Student: How does a binder grip a site that mixes exposed strand backbone, greasy side chains and acidic groups? The target is TsaE, a tRNA threonylcarbamoyladenosine biosynthesis protein from a Deltaproteobacteria bacterium.

Target sequence: MTLRHGVHTTEGPEQTERLGAGLAGELGPGDVVALCGELGSGKTCFVRGVARGLGFDGYVKSPSFTIVNIYEGGRVPIYHVDLYRVADAGELPDLGLDDCLYGEGVTLVEWADRFPEIVPDEALVVKISRIGTGRRRIEIARRGPGTGTGADRLENTEGR

Starting minibinder: RPLLERLVERMAKTKERPRLRDTGETAELDGERFRVYALEVGNRRFRLYAKADDDKVDVKLDNGKGRAIFNVRIPREEFEELLR

Predicted starting complex, target first:
């Protein structure tokens, strides 16, 4: 069932998308995927793969000025969240993200390591790093057992 | 049920059918022009921005706290049914 967990190496955006599409087969209503990695690491490329694997055939882009893009038409609604433009944790309550994170769709959160406190326990964490020209290291793991907080598994990675 | 109706139902905490009212206003968001609507459900009123693109409508929706943070594309016919 969880054949996608672990460490993967991809040689370009097509392989990164295929890995995301493969992961989509393990996702269902209520699931959250937390994406971490530097600008340009391939987070949105991975999201595009997941969305295609969930049956969405439209255009996927980072929600640069809005916080949430909603993709309908596949087997489940997809909430594509990008926390890059969130200034600080004080903004989070005003964004109303609970409707996504605890709703009936699949939520894909870019820059999740900026605010690990909003990531639910048992979220799937995807860390993407560059390891060469066109090459990426992608680590996929379920958030570990915590004692009541999700922050224990997410490290603050280099943001913008 | 259309996703937009389900989302508004949760935000407004009612199962009443939402209706759109054209305000006659326009707004510029991200360098693009949107027509502004009032989304009315029960005794609640939300702001909605819409731009038509062939058979789809780009919708930006107020999160219920006066900030437009949800972006979704819906079929034109779904949008038009809310106007009626």
């Amino acid at each position: 069932m969880t054949l996608r967990h672990g460490v993967h190496t991809t040689e370009g955006p097509e392989q990164t998308e295929r890995l995301g599409a493969g992961l989509a087969g393990e996702l269902g209503p209520g699931d959250v995927v937390a994406l971490c990695g530097e600008l340009g690491s391939g987070k949105t490329c991975f999201v595009r793969g997941v969305a295609r694997g969930l049956g969405f055939d439209g255009y996927v882009k980072s929600p640069s000025f809005t916080i949430v893009n909603i993709y309908e038409g596949g087997r489940v609604p997809i909430y594509h969240v990008d926390l890059y433009r969130v200034a600080d944790a004080g903004e989070l309550p005003d964004l109303g993200l609970d409707d996504c994170l605890y709703g009936e769709g699949v939520t894909l959160v870019e820059w999740a390591d900026r605010f690990p406190e909003i990531v639910p326990d048992e979220a799937l964490v995807v860390k993407i790093s560059r390891i060469g020209t066109g090459r990426r290291r992608i680590e996929i793991a379920r958030r570990g057992p915590g004692t009541g907080t999700g922050a224990d598994r997410l490290e603050n990675t280099e943001g913008r | 049920r259309p996703l937009l109706e389900r989302l508004v139902e949760r935000m407004a905490k009612t199962k009443e059918r939402p209706r759109l009212r054209d305000t006659g206003e326009t707004a510029e968001l991200d360098g693009e022009r949107f027509r502004v609507y009032a989304l009315e459900v029960g005794n609640r009123r939300f702001r909605l921005y819409a731009k038509a693109d062939d058979d789809k409508v780009d919708v930006k929706l107020d999160n219920g706290k006066g900030r437009a943070i949800f972006n979704v594309r819906i079929p034109r016919e779904e949008f038009e049914e809310l106007l009626r």

Tutor: All structures and binding effects here are computed, not measured. The binder's sixth strand pairs with the target's strand at Val68 and Ile70, with its first helix and loops alongside. Each variant is compared with the parent, the best design so far.

Student: Binder Ile69, on that strand, rests against target Ile67 and Leu95. What happens to affinity with Ile69Trp?

Tutor: Predicted affinity falls, and no reliable complex emerges. The indole may be too bulky here.

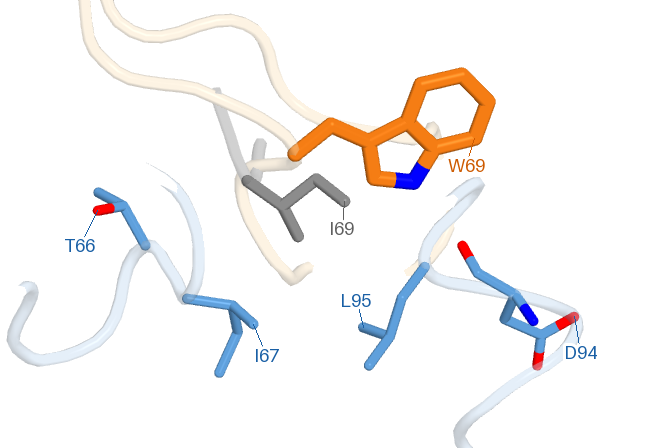
Ile69Trp near target Ile67 and Leu95, with the old side chain gray, the new one orange and target residues blue. The close-ups each come from a single predicted structure, whose polar contacts are dashed; some don't hold up in repeat predictions, and the text doesn't count them.

Student: In a binder loop, Asn63 hydrogen-bonds to the backbone of target Asp94 and Leu95, while Arg67 grazes Glu91 and Leu95. Should Asn63Phe with Arg67Glu bind worse than the parent?

Tutor: Yes, it is predicted worse, with an uncertain placement. Glutamate could repel the target's acids, though the phenylalanine may also be responsible.

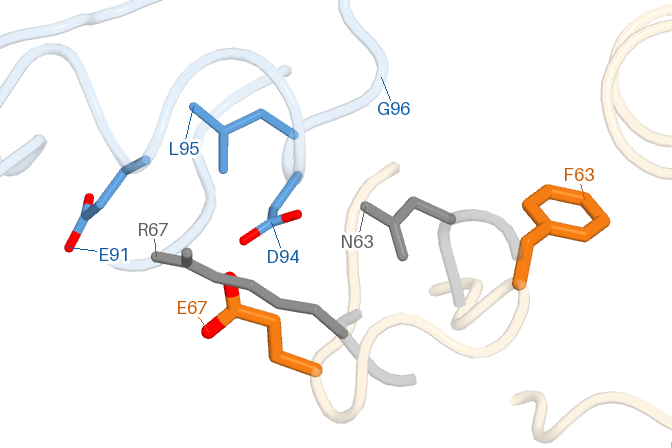
Arg67Glu and Asn63Phe, laid onto the parent's pose, near target Glu91, Asp94 and Leu95.

Student: Binder Lys65 hydrogen-bonds to the target's Pro93 backbone and leans on Asp94. Does Lys65Met make a weaker binder?

Tutor: No, predicted binding is about unchanged. Methionine only brushes Asp94, while binder Arg6 gains a salt bridge to target Glu72. The lysine's hydrogen bond seems dispensable.

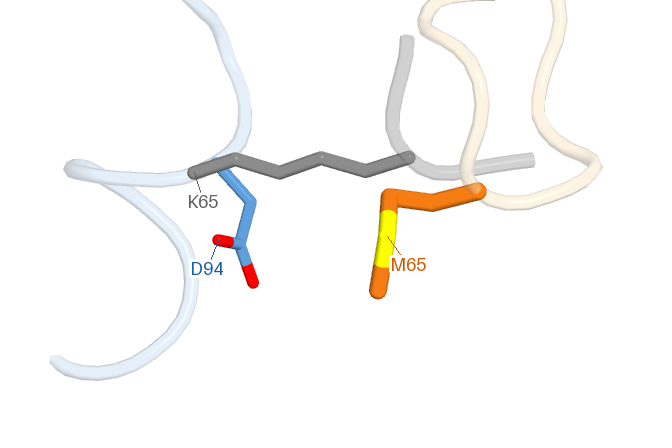
Lys65Met beside target Asp94, with the old binder laid onto the new pose.

Student: Binder Asn71 touches target Thr66, hydrogen-bonds to Asn69 and pairs with the Val68 and Ile70 backbone. Can I order Asn71Gln without losing binding?

Tutor: Yes, binding is expected to hold steady. Glutamine loses Asn69 but keeps Thr66 and the backbone pairing, which probably matters more.

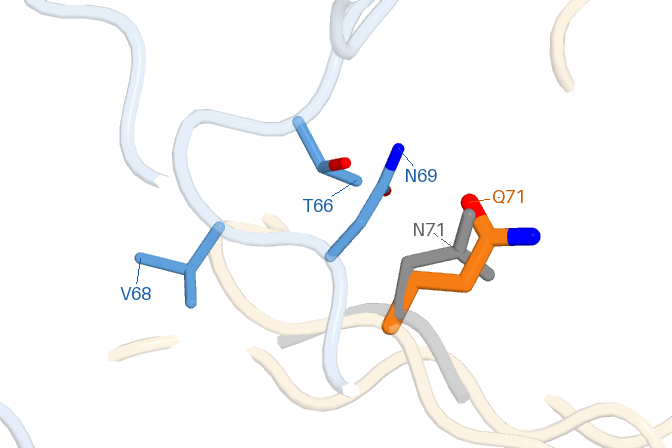
Asn71Gln near target Thr66, Val68 and Asn69.

Student: Binder Leu7, in the first helix, skims target Ile70, and Ile69 lies against Ile67 and Leu95. Could Leu7Glu with Ile69Leu tighten the hold?

Tutor: No, the modelled hold is looser, with no dependable pose. Leucine lacks the beta branching that suits strands, and glutamate brings charge near a greasy surface. Either could hurt.

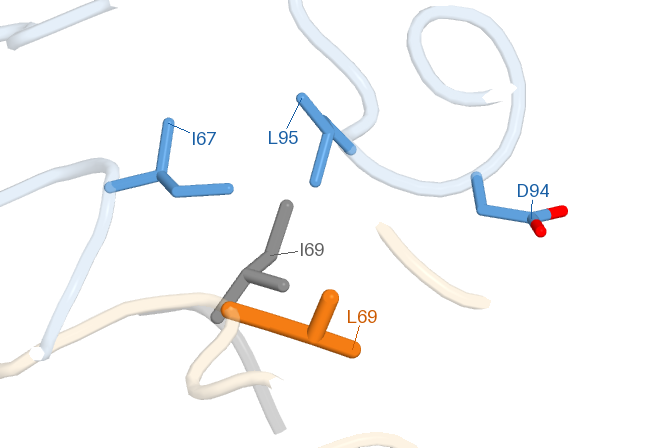
Ile69Leu near target Ile67, Asp94 and Leu95.

Student: Binder Ala68, just before the strand, has no lasting target contact. What happens with Ala68Ile plus Ile69Val, at the position facing target Ile67 and Leu95?

Tutor: Predicted affinity rises, making this the parent. Valine keeps those contacts and the backbone bond to target Val68, while isoleucine lightly reaches Phe65 and Thr66. Both are beta-branched and may steady the strand, but their contributions cannot be separated.

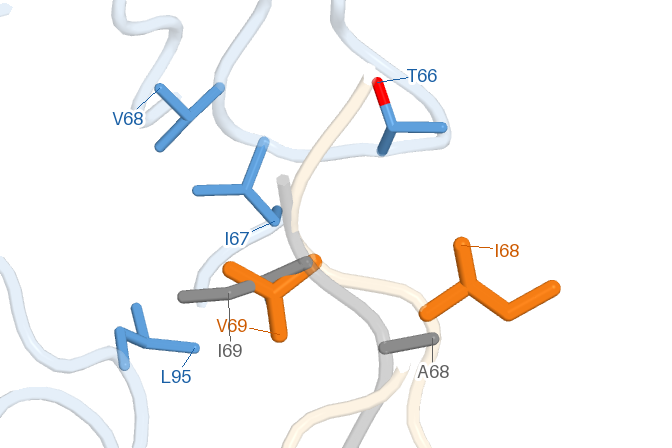
Ile69Val and Ala68Ile near target Thr66, Ile67, Val68 and Leu95.

Student: Binder Leu3 contacts target Ile70 and Glu72, Asp30 grazes Phe65, Lys65 now salt-bridges Asp94, and Asn71 touches Thr66 and Asn69. Should Leu3Ile, Asp30Ile, Lys65Asp and Asn71Val together bind worse?

Tutor: Yes, far worse by prediction, and the pose is unresolved. Turning a salt bridge into facing acids is one plausible cause among these swaps.

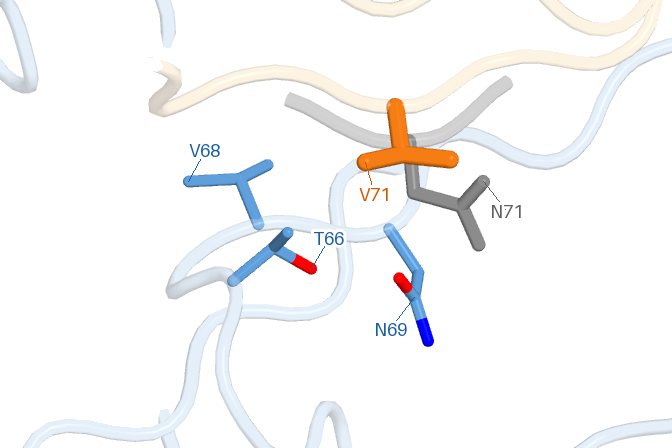
Asn71Val near target Thr66, Val68 and Asn69.

Student: Binder Ala12 makes no steady target contact, and Phe70 sits on target Val68. Does Ala12Pro with Phe70Leu weaken binding?

Tutor: Yes, it is predicted to be much weaker, without a trustworthy pose. Proline may disrupt the first helix, and leucine may cover the target's strand less well than the ring.

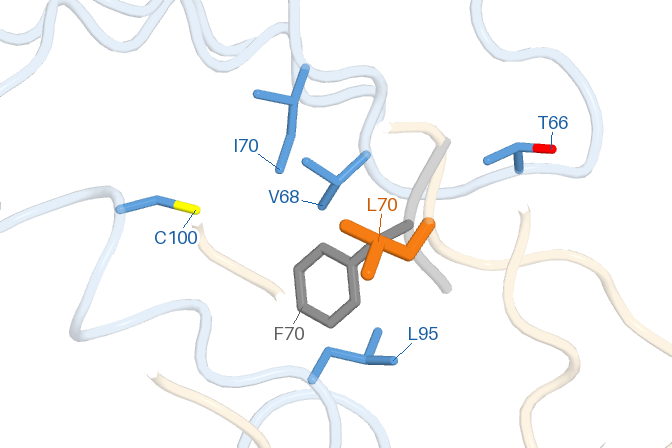
Phe70Leu near target Val68, Ile70, Leu95 and Cys100.

Student: Binder Arg6 salt-bridges target Glu104, Arg10 meets Asp99, Lys60 brushes Thr66, and Val69 contacts Ile67 and Leu95. Can I safely order Arg6Pro, Arg10Tyr, Lys60Met and Val69Leu together?

Tutor: No, computed binding drops sharply, and no convincing complex forms. A helical proline, lost positive charges and leucine at 69 are all suspects.

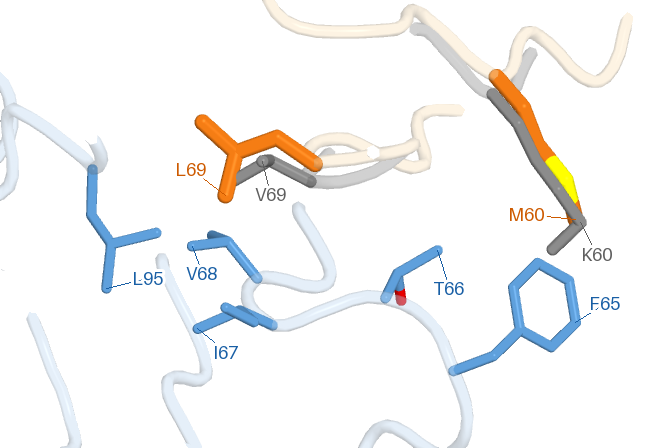
Val69Leu and Lys60Met near target Phe65, Thr66, Ile67 and Leu95.

Student: Binder Asn71 still hydrogen-bonds to target Asn69, and Val72 touches Ile70. Could Asn71Ala with Val72Ile give a tighter hold?

Tutor: Yes, the predicted hold is tighter, and both swaps carry forward. Alanine loses that hydrogen bond but retains the backbone pairing and contact with target Thr66 and Asn69. Isoleucine reaches Glu72 as well as Ile70, and binder Leu3 touches target Pro77. Better packing may outweigh binder Glu78 now approaching the like-charged target Glu72.

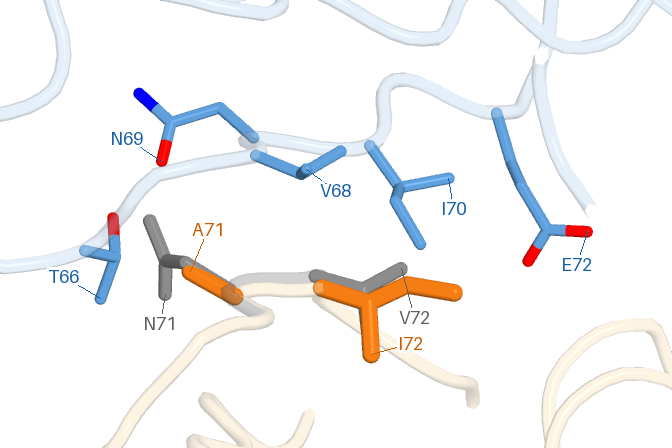
Asn71Ala and Val72Ile near target Thr66, Asn69, Ile70 and Glu72.

Student: Binder Asn63 hydrogen-bonds to the target's Asp94 backbone. What does Asn63Ile do to affinity?

Tutor: Predicted affinity rises, so this becomes the parent. Isoleucine gives up the hydrogen bond and settles against target Leu95. Burying greasy surface probably pays more than a polar bond that water can replace.

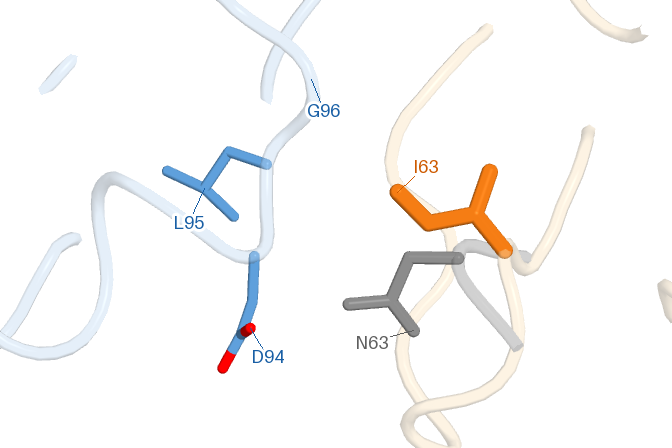
Asn63Ile near target Asp94, Leu95 and Gly96.

Student: Binder Lys65 contacts target Asp94, Ile68 meets Thr66, Ala71 pairs with the target's strand, and Arg73 skims Ile70 and Glu72. Should Lys65Leu, Ile68Leu, Ala71Leu and Arg73Glu together bind worse?

Tutor: Yes, the prediction is far worse. Leu65 moves to target Leu95, Leu68 makes only glancing contacts, Leu71 touches Asn69, and Glu73 has no steady partner. Binder Val69 loses its packing against target Ile67, and Ile72 loses Glu72. Despite gains elsewhere, the strand may sit less snugly, though no single swap can be blamed.

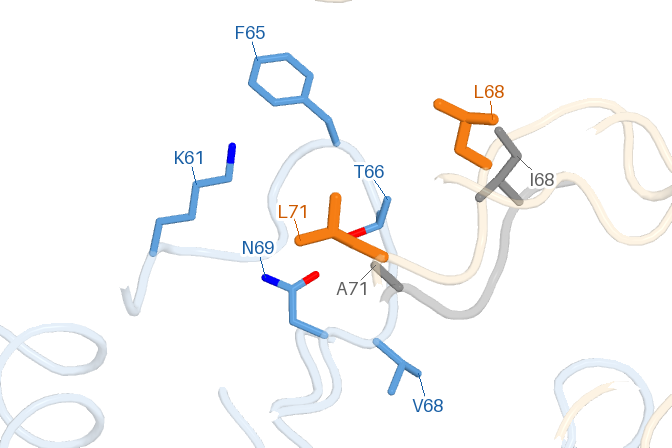
Ala71Leu and Ile68Leu near target Phe65, Thr66, Val68 and Asn69.

Student: Binder Glu9, in the first helix, has no regular target partner. Does Glu9Arg weaken binding?

Tutor: No, predicted binding is essentially unchanged, and the parent stays. Arginine finds no partner either, which probably explains why reversing the charge does so little.

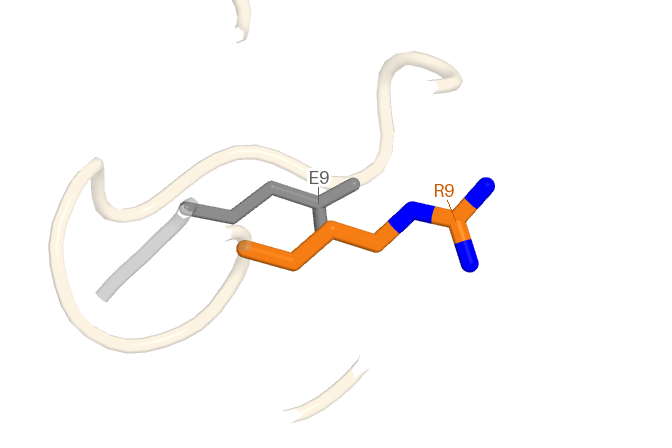
Glu9Arg, with no target residue close enough to draw.

Student: Binder Asp30 touches target Phe65, while Val69 contacts Ile67 and Leu95 and pairs with the Ile67 and Val68 backbone. Can I order Asp30Lys with Val69Trp without losing binding?

Tutor: No, a large drop is expected. Lysine keeps Phe65. Tryptophan touches Leu95 and hydrogen-bonds to its backbone, but loses Ile67, and the binder's Lys65 and Arg67 lose contacts too. The ring may crowd the strand, consistent with its earlier result alone.

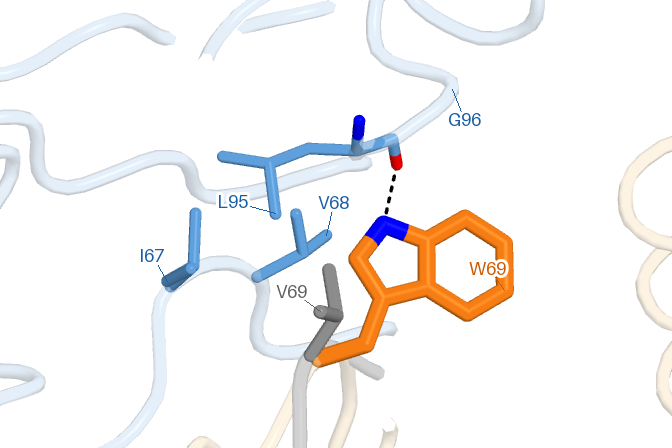
Val69Trp near target Ile67, Val68, Leu95 and Gly96.

Student: Binder Leu3 contacts target Glu72 and Pro77, Arg6 salt-bridges Glu104, and Glu9 and Asp53 have no steady partners. Could Leu3Phe, Arg6Lys, Glu9Arg and Asp53Glu together tighten the hold?

Tutor: Yes, the modelled hold is tighter, and all are kept. Phenylalanine spans target Ile70, Glu72, Pro77 and Tyr79, while the other new residues make no lasting contact. Binder Arg10 gains a hydrogen bond to target Tyr79, and Met11 and Arg67 gain packing, although Ile63 loses target Leu95 and Ile72 loses Glu72. The ring's wider coverage is a plausible reason, but it is never tested alone.

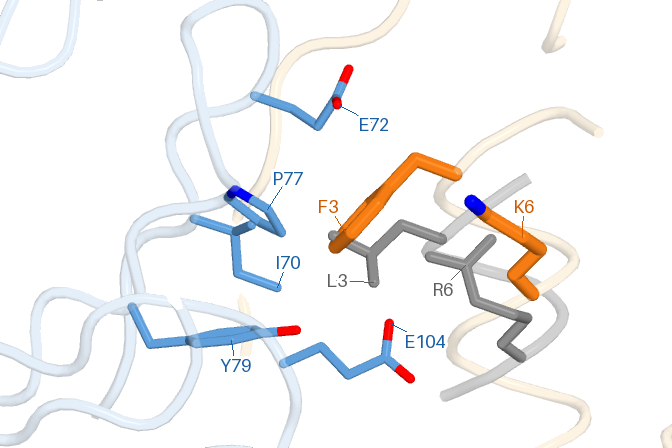
Leu3Phe and Arg6Lys near target Ile70, Glu72, Pro77, Tyr79 and Glu104.

Student: Which design is best overall?

Tutor: That last variant, predicted to bind far better than the start, with a confidently modelled interface: RPFLEKLVRRMAKTKERPRLRDTGETAELDGERFRVYALEVGNRRFRLYAKAEDDKVDVKLDIGKGRIVFAIRIPREEFEELLR

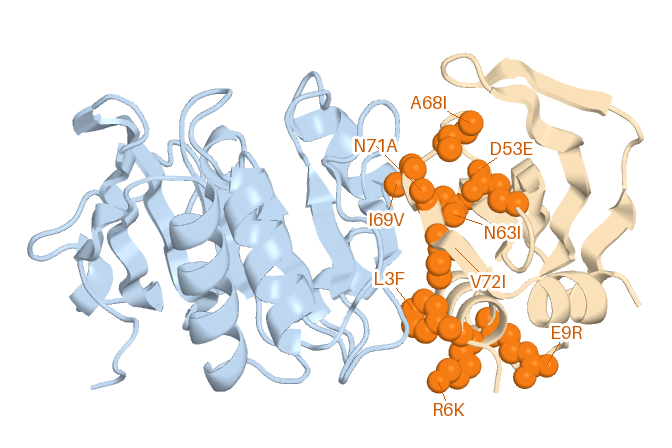
The final complex, with the target pale blue, the binder pale orange and side chains that differ from the start as orange spheres.

Student: So what does this target want?

Tutor: The predictions favor backbone pairing through binder positions 69 and 71, with compact side chains: valine against target Ile67 and Leu95, and alanine beside Thr66. Around them, they favor hydrophobic residues, with the binder's Ile68 on target Phe65, Phe70 on Val68 and Ile70, Ile72 on Ile70, and Phe3 reaching Pro77 and Tyr79. Isoleucine at 63 helps on its own, although its target contact does not persist.

At the edges, the binder's Arg10, Lys65 and Arg67 face target Asp99, Asp94 and Glu91, though methionine is tolerated at 65. The clearest thing to avoid is tryptophan at 69. Leucine there, acids at 65 or 67, and prolines in the first helix also accompany predicted losses, but only in combination with other swaps.